Side-chain substitutions in a minibinder against a SnoaL-like protein

The target is a SnoaL-like domain-containing protein from Bacteroidota, possibly a single domain of it: MNITDIATAFSNGAFAATYPYLSDQVVWIVVGEKTYAGKTAVTKQCEQVQIYFESVQTDFKTIQIITEAHKVVISGTAAFSKEGQLISFISACDIYEFNARQQLEKITSYCIPEKGI

The starting design is a 70-residue minibinder: QYLSEEEMRKIARQIIENLAEDNPDIDEEEILEELGGMNSAEFRRYMRSLAKEYPMSTLDTMAFNLIMLQ

In silico complex, binder last:
Amino acid sequence: MNITDIATAFSNGAFAATYPYLSDQVVWIVVGEKTYAGKTAVTKQCEQVQIYFESVQTDFKTIQIITEAHKVVISGTAAFSKEGQLISFISACDIYEFNARQQLEKITSYCIPEKGI
Amino acid sequence: QYLSEEEMRKIARQIIENLAEDNPDIDEEEILEELGGMNSAEFRRYMRSLAKEYPMSTLDTMAFNLIMLQ
Repeated sequence: MNITDIATAFSNGAFAATYPYLSDQVVWIVVGEKTYAGKTAVTKQCEQVQIYFESVQTDFKTIQIITEAHKVVISGTAAFSKEGQLISFISACDIYEFNARQQLEKITSYCIPEKGI
Repeated sequence: QYLSEEEMRKIARQIIENLAEDNPDIDEEEILEELGGMNSAEFRRYMRSLAKEYPMSTLDTMAFNLIMLQ
């Protein structure tokens, strides 16, 4: 997988495919909420997120991908529904920074929940 | 039902674990033991009280709302 593929997989909740490419020192910053430091903490959080995703119907849409040098920026949306009812809608922008070995070193996520849902 | 009891309990355990990590006054093990003895109505009331008392992350809020959808 190239760095754009790794970033896309992470943004779309295909977390397990990204684990071989995580730096041991990876940091995931969810802006305004929490920072997960180290591969163990990041993968634990990914597994918690995956449990939620498996409990609902998901519709991920990529709006833009920008790749420059060792960075990938992905903006998009996630719609979550259960039995035909929309329960959550998130607009997101994720910034992925890779080291010289093409391992994912830093993830910065801006998550904006839709008002009134 | 939208979730099996196993799925609902797994999601609740994650919410409580995250709340306890951020709030030292929460005894995670004690709460999980109490929840294990509750029926569904008692369980949802208890989770509702936690959500009123403690701020929750975006993920935990979505997960809580899913539990309450039952």

The site combines a target helix bearing Q48, V49 and Y52 with strands bearing E33, F80, I87, S88 and I90. Binder helix 4 lies across it: T58 hydrogen-bonds to target E33, L59, M62 and L66 gather around target Y52, and L69 rests on target I87. Binder helix 1 adds mostly polar contacts, including a salt bridge from D22 to target K34.

Every structure here, and every gain, loss or lack of change, is a computational estimate rather than a measurement. Each variant is built on and compared with the baseline, the best design so far. Substitutions always refer to the binder.

1. The pair D22L and A63K is computed to be favorable and becomes the baseline. In helix 1, L22 gives up the salt bridge to target K34. In helix 4, K63 lies against target Y52, which alanine only grazed. Lysine's long hydrocarbon stem can cover an aromatic ring, a plausible source of the gain, although the two effects are not separated.

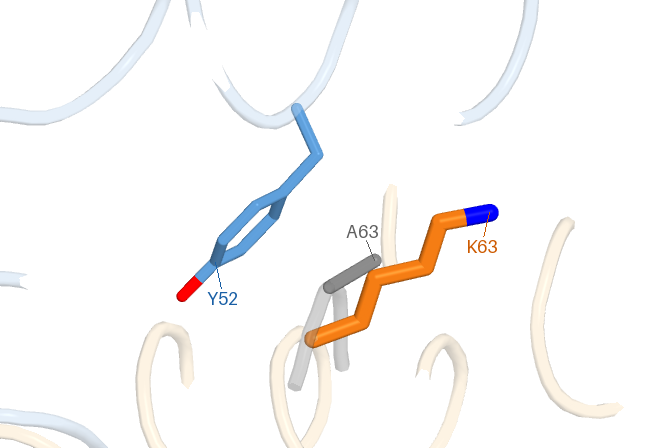
A63K beside target Y52, with the old side chain in gray, the new one in orange and target residues in blue. Throughout, dashed lines are the polar contacts of just the one model drawn; only those that persist from model to model count as bonds in the text.

2. Combining T58Y with M62W is computed to be strongly unfavorable. In the baseline, T58 hydrogen-bonds to target E33 and touches I90 and C111, while M62 sits among target Y52, F80, S88 and I90. With two large rings in these helix 4 positions, no reliable binding arrangement emerges, perhaps because one or both lack room.

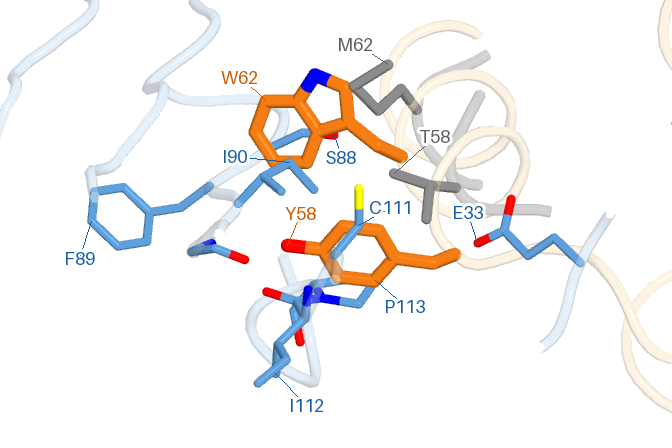
M62W and T58Y laid onto the earlier design's pose, near target E33, S88, I90, C111 and P113.

3. For L59M with M62Q, the computed effect is strongly unfavorable. L59 had nestled against target Q48, V49 and Y52, but the variant cannot be placed with confidence. Glutamine is about as long as methionine, yet brings a polar amide into largely nonpolar surroundings. Losing leucine's branched shape may also matter.

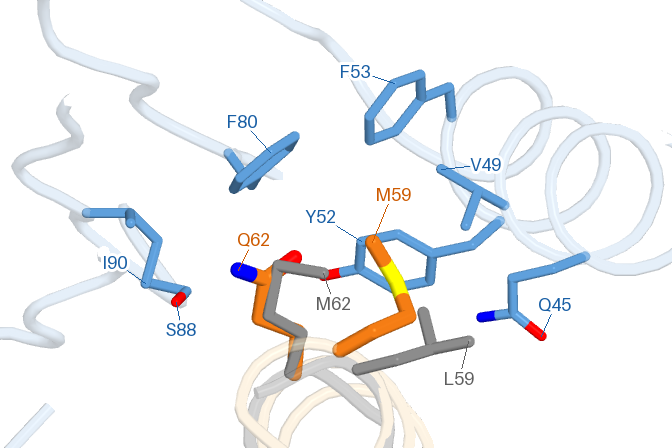
M62Q and L59M with target V49, Y52, F53, F80 and I90.

4. P55R alone is computed to be favorable and is carried forward. Proline, in the loop before helix 4, made no lasting contact with the target. Arginine reaches the backbone of target E33 and hydrogen-bonds to it. Its length and its hydrogen-bond donors, which proline lacks, probably explain the gain.

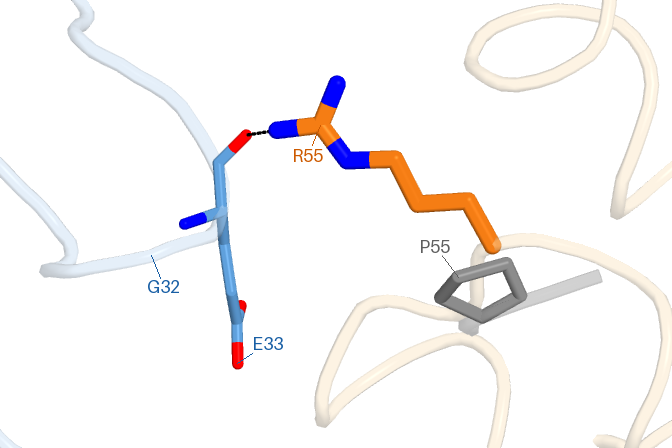
P55R beside target G32 and E33.

5. Together, E21V and R55M are computed to be unfavorable. In helix 1, E21 had formed a salt bridge with target K34, which valine merely brushes. M55 loses the bond to the target E33 backbone. Two polar links disappear with no new packing in return, and either loss could contribute.

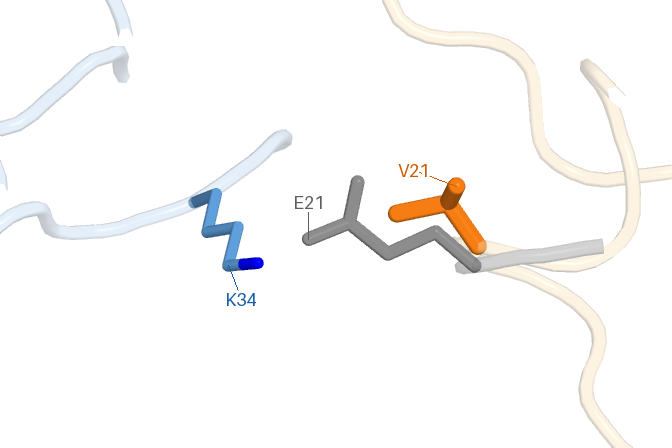
E21V beside target K34.

6. The variant carrying M62Y and N65K is computed to be strongly unfavorable. Baseline N65, in helix 4, hydrogen-bonds to target S88 and the I87 backbone, while M62 fills the space by target Y52, F80 and I90. The variant has no dependable modelled pose. A rigid ring may crowd position 62, and lysine cannot both donate and accept hydrogen bonds as an amide does.

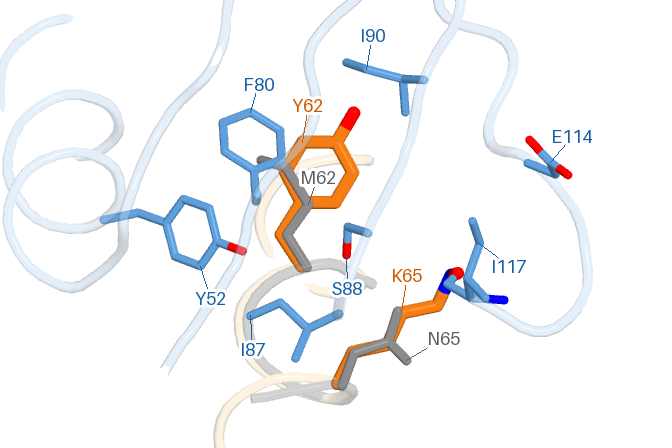
M62Y and N65K with target Y52, F80, I87, S88 and I90.

7. E21K with N65Q gives an unfavorable computed result. K21 loses the salt bridge and puts a like charge near target K34. Q65 keeps a hydrogen bond to target S88 but trades the I87 backbone bond for packing on that residue. Elsewhere, R55 shifts its bond from target E33 to the G32 backbone, and L69 leaves target K82. The charge reversal is a plausible cause, but is not tested alone.

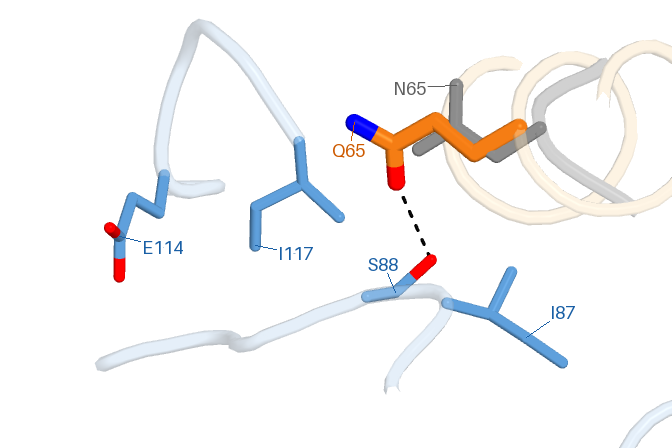
N65Q with target I87, S88, E114 and I117.

8. Introducing N65D and L66T is computed to be unfavorable. D65 loses both of asparagine's hydrogen bonds, consistent with a carboxylate's inability to donate them. L66, in helix 4, had contacted target Y52, V56, K82 and I87; the smaller threonine hydrogen-bonds to Y52 and packs only on I87. Binder T58 also loses target I90 and C111, and M62 its backbone bond to Y52, suggesting a looser seat for the helix.

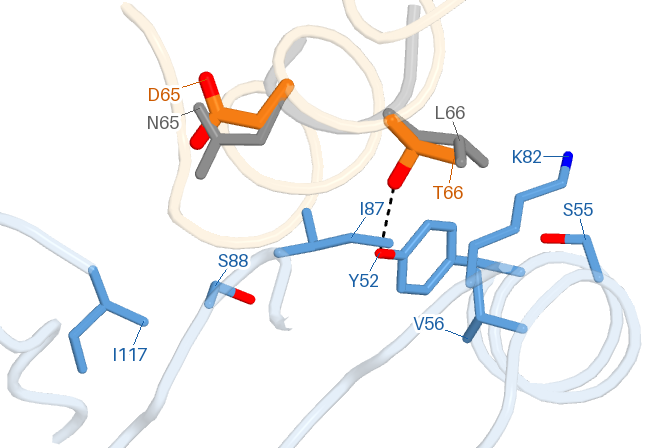
L66T and N65D with target Y52, V56, K82, I87 and S88.

9. The computed outcome of N65F with L66Y is strongly unfavorable. Y66 keeps the same target neighbors as leucine, but F65 abandons the hydrogen bonds to target I87 and S88 and lies against K115 and G116. R55 also loses its bond to target E33. Added nonpolar surface apparently does not replace these polar links, though a cost from tyrosine cannot be excluded.

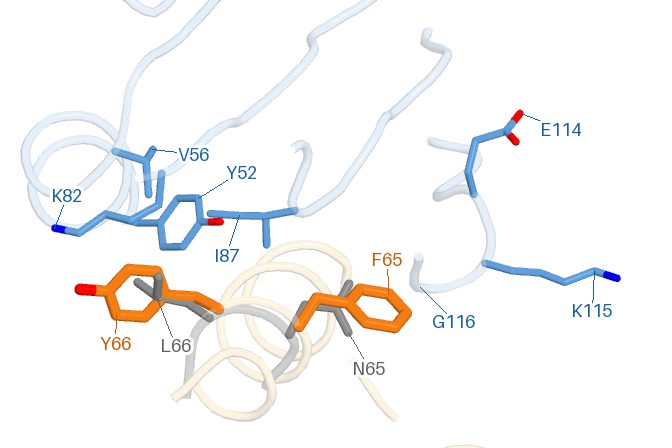
L66Y and N65F with target Y52, V56, K82, I87, K115 and G116.

10. The combination of E21D, L22H and M62L is computed to be about neutral, and the baseline stays. The shorter D21 loses the salt bridge to target K34, which H22 only skims. L62 preserves the packing on target Y52, F80 and I90, though without the backbone bond to Y52. Binder T58 loses target I90, and N65 its bond to I87. Leucine thus appears tolerable at 62, and the salt bridge not indispensable.

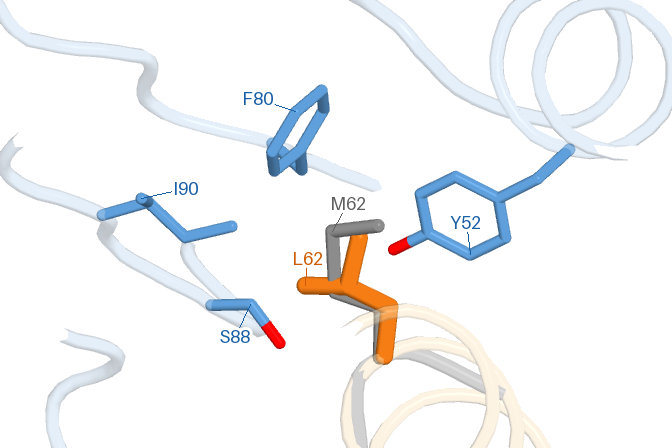
M62L among target Y52, F80, S88 and I90.

11. Pairing T58Y with L66F is computed to be strongly unfavorable. No convincing complex is modelled once rings replace T58, by target E33, I90 and C111, and L66, by target Y52 and I87. Tyrosine at 58 is shared with variant 2, which suggests that this position needs a small side chain, although it has a partner substitution both times.

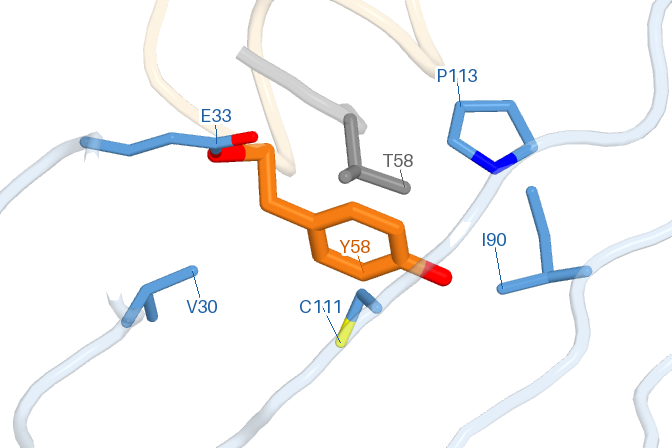
T58Y with target V30, E33, I90, C111 and P113.

12. R55N and L59I together have a strongly unfavorable computed effect. Asparagine, much shorter than arginine, makes no lasting target contact. I59 retains target Y52 but loses Q48 and V49. Isoleucine is leucine's isomer, but branches closer to the backbone, so shape may count here as well as hydrophobicity.

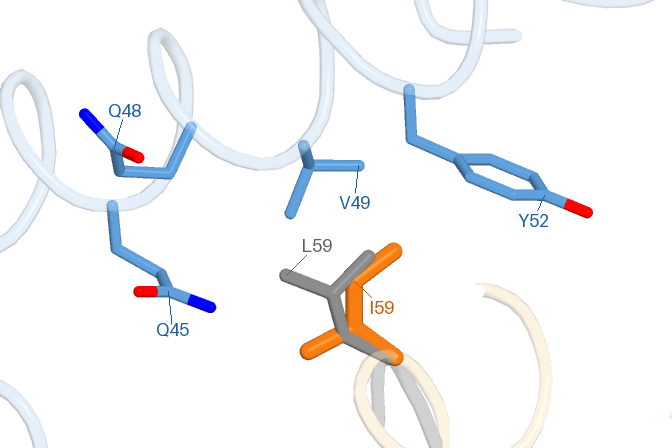
L59I with target Q45, Q48, V49 and Y52.

13. N65Q with L69A is computed to be favorable, and both enter the baseline. Q65 gives up the bond to the target I87 backbone, but packs on I87, bonds to S88 and reaches the E114 backbone. Near the end of helix 4, A69 only grazes target Q85 and I87, where leucine had rested on K82 and I87. The E114 bond was absent in variant 7, so glutamine's value seems to depend on context; the smaller alanine may let it settle differently.

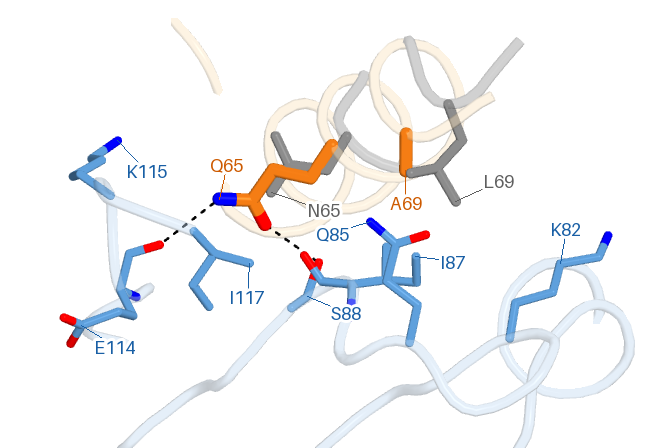
N65Q and L69A with target K82, Q85, I87, S88 and E114.

14. For Q1N with E7D, the computed effect is essentially neutral, and neither is kept. These positions, at the amino terminus and in helix 1, make no persistent target contact before or after. Each side chain is shortened by one carbon and keeps its chemistry, so little change is unsurprising.

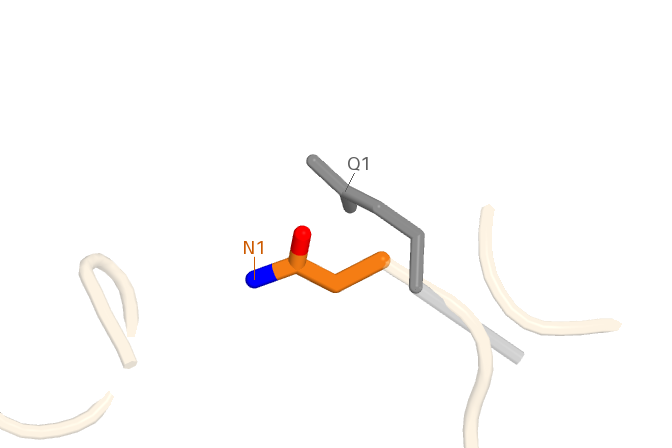
Q1N, with no target residue close enough to be drawn.

15. Making K10E, E34L and T61I at once is computed to be favorable, and all three are retained. Binder positions 10, in helix 1, and 34, in helix 2, have no stable target contact in either design. In helix 4, I61 rests on target P113 as threonine did, while L22 gains contact with target E33. Isoleucine may suit the nonpolar proline ring better, but the contacts do not settle which substitution helps.

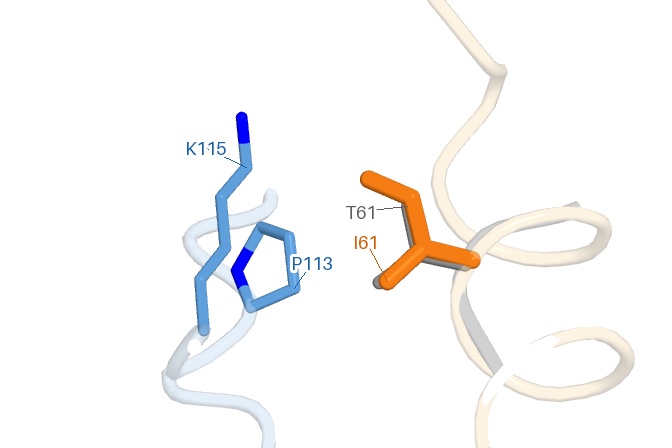
T61I beside target P113 and K115.

16. I61R with M62V is computed to be strongly unfavorable. The baseline packs I61 on target P113 and M62 on target Y52, F80, S88 and I90, whereas the variant's placement is uncertain. Arginine brings charge to a nonpolar contact, and valine may be too short to fill a space that methionine and leucine both occupy.

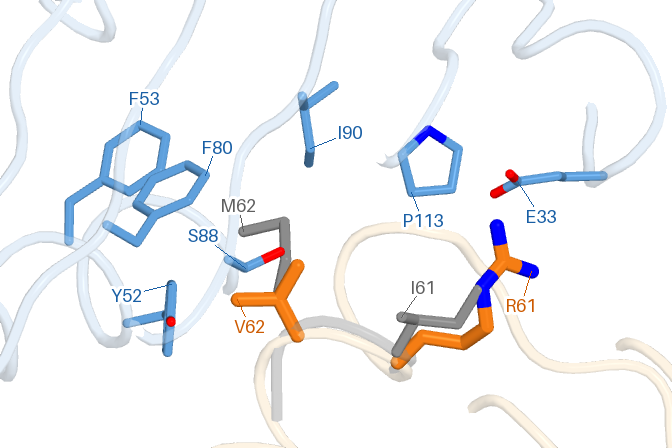
M62V and I61R with target Y52, F80, S88, I90 and P113.

17. On its own, R55L is computed to be unfavorable. In this baseline, R55 hydrogen-bonds to the backbone of target G32, which leucine barely reaches. Binder E21 and L22 also lose their packing on target K34 and E33, respectively. Like variant 4, this isolates position 55 and supports a long hydrogen-bond donor there.

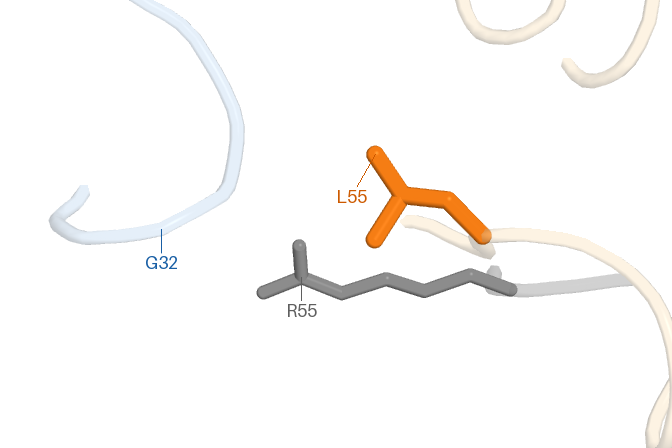
R55L beside target G32.

18. The computation finds E21K with L59T strongly unfavorable. E21 had lain against target K34, and L59 against target Q48, V49 and Y52; the variant yields no trustworthy pose. Threonine is probably too small and polar for leucine's place, and K21 may add charge repulsion.

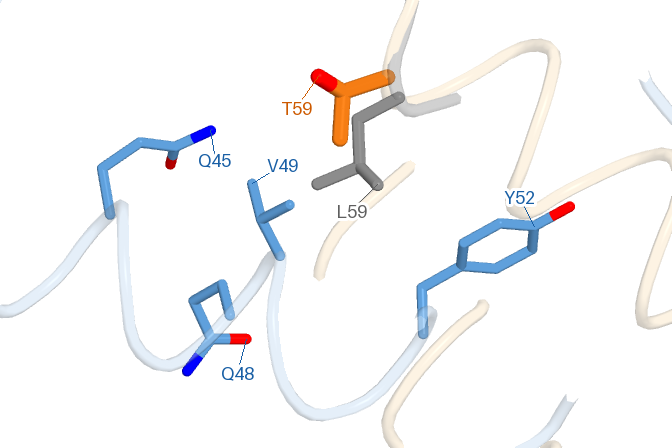
L59T with target Q45, Q48, V49 and Y52.

The best design overall is variant 15, which carries K10E, D22L, E34L, P55R, T61I, A63K, N65Q and L69A. It is computed to be far more favorable than the start, with a confidently predicted interface.

Its sequence is: QYLSEEEMREIARQIIENLAELNPDIDEEEILELLGGMNSAEFRRYMRSLAKEYRMSTLDIMKFQLIMAQ

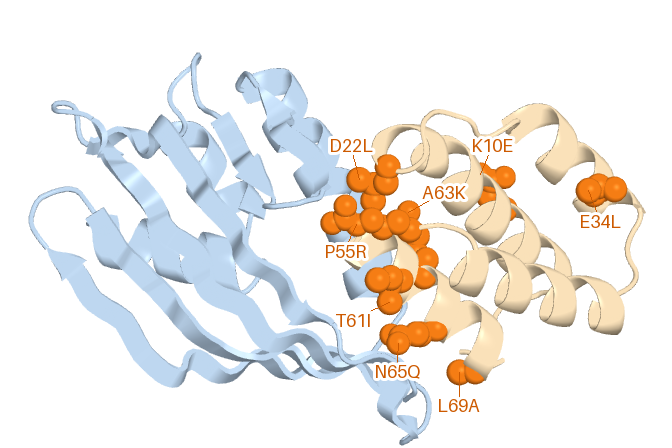
The whole final complex, with the target in pale blue, the binder in pale orange and side chains that differ from the start as orange spheres.

Against this target, the predictions favor a closely fitted helix 4 with aliphatic side chains around target Y52. Binder L59 covers target Q48, V49 and Y52, M62 fills the space bounded by Y52, F80, S88 and I90, and L66 spans Y52 and I87. Leucine appears acceptable at 62, and isoleucine at 61 suits target P113.

Around this core, the predictions favor hydrogen bonds from side chains of suitable length: a small threonine at 58 for target E33, an arginine at 55 for the target backbone at G32 or E33, and an amide at 65 for target S88. Glutamine there, accompanied by alanine at 69, also reaches the target E114 backbone. Binder E21 and L22 add peripheral contacts with target K34 and E33.

The predictions argue against nonpolar or short replacements for R55, the most directly tested preference. They also disfavor aromatic rings at 58, 62, 65 and 66, polar or undersized residues at 62 and 66, replacement of L59, charge at 61 or 65, and lysine at 21. These further cautions come from combined substitutions, so each position's individual share remains an inference.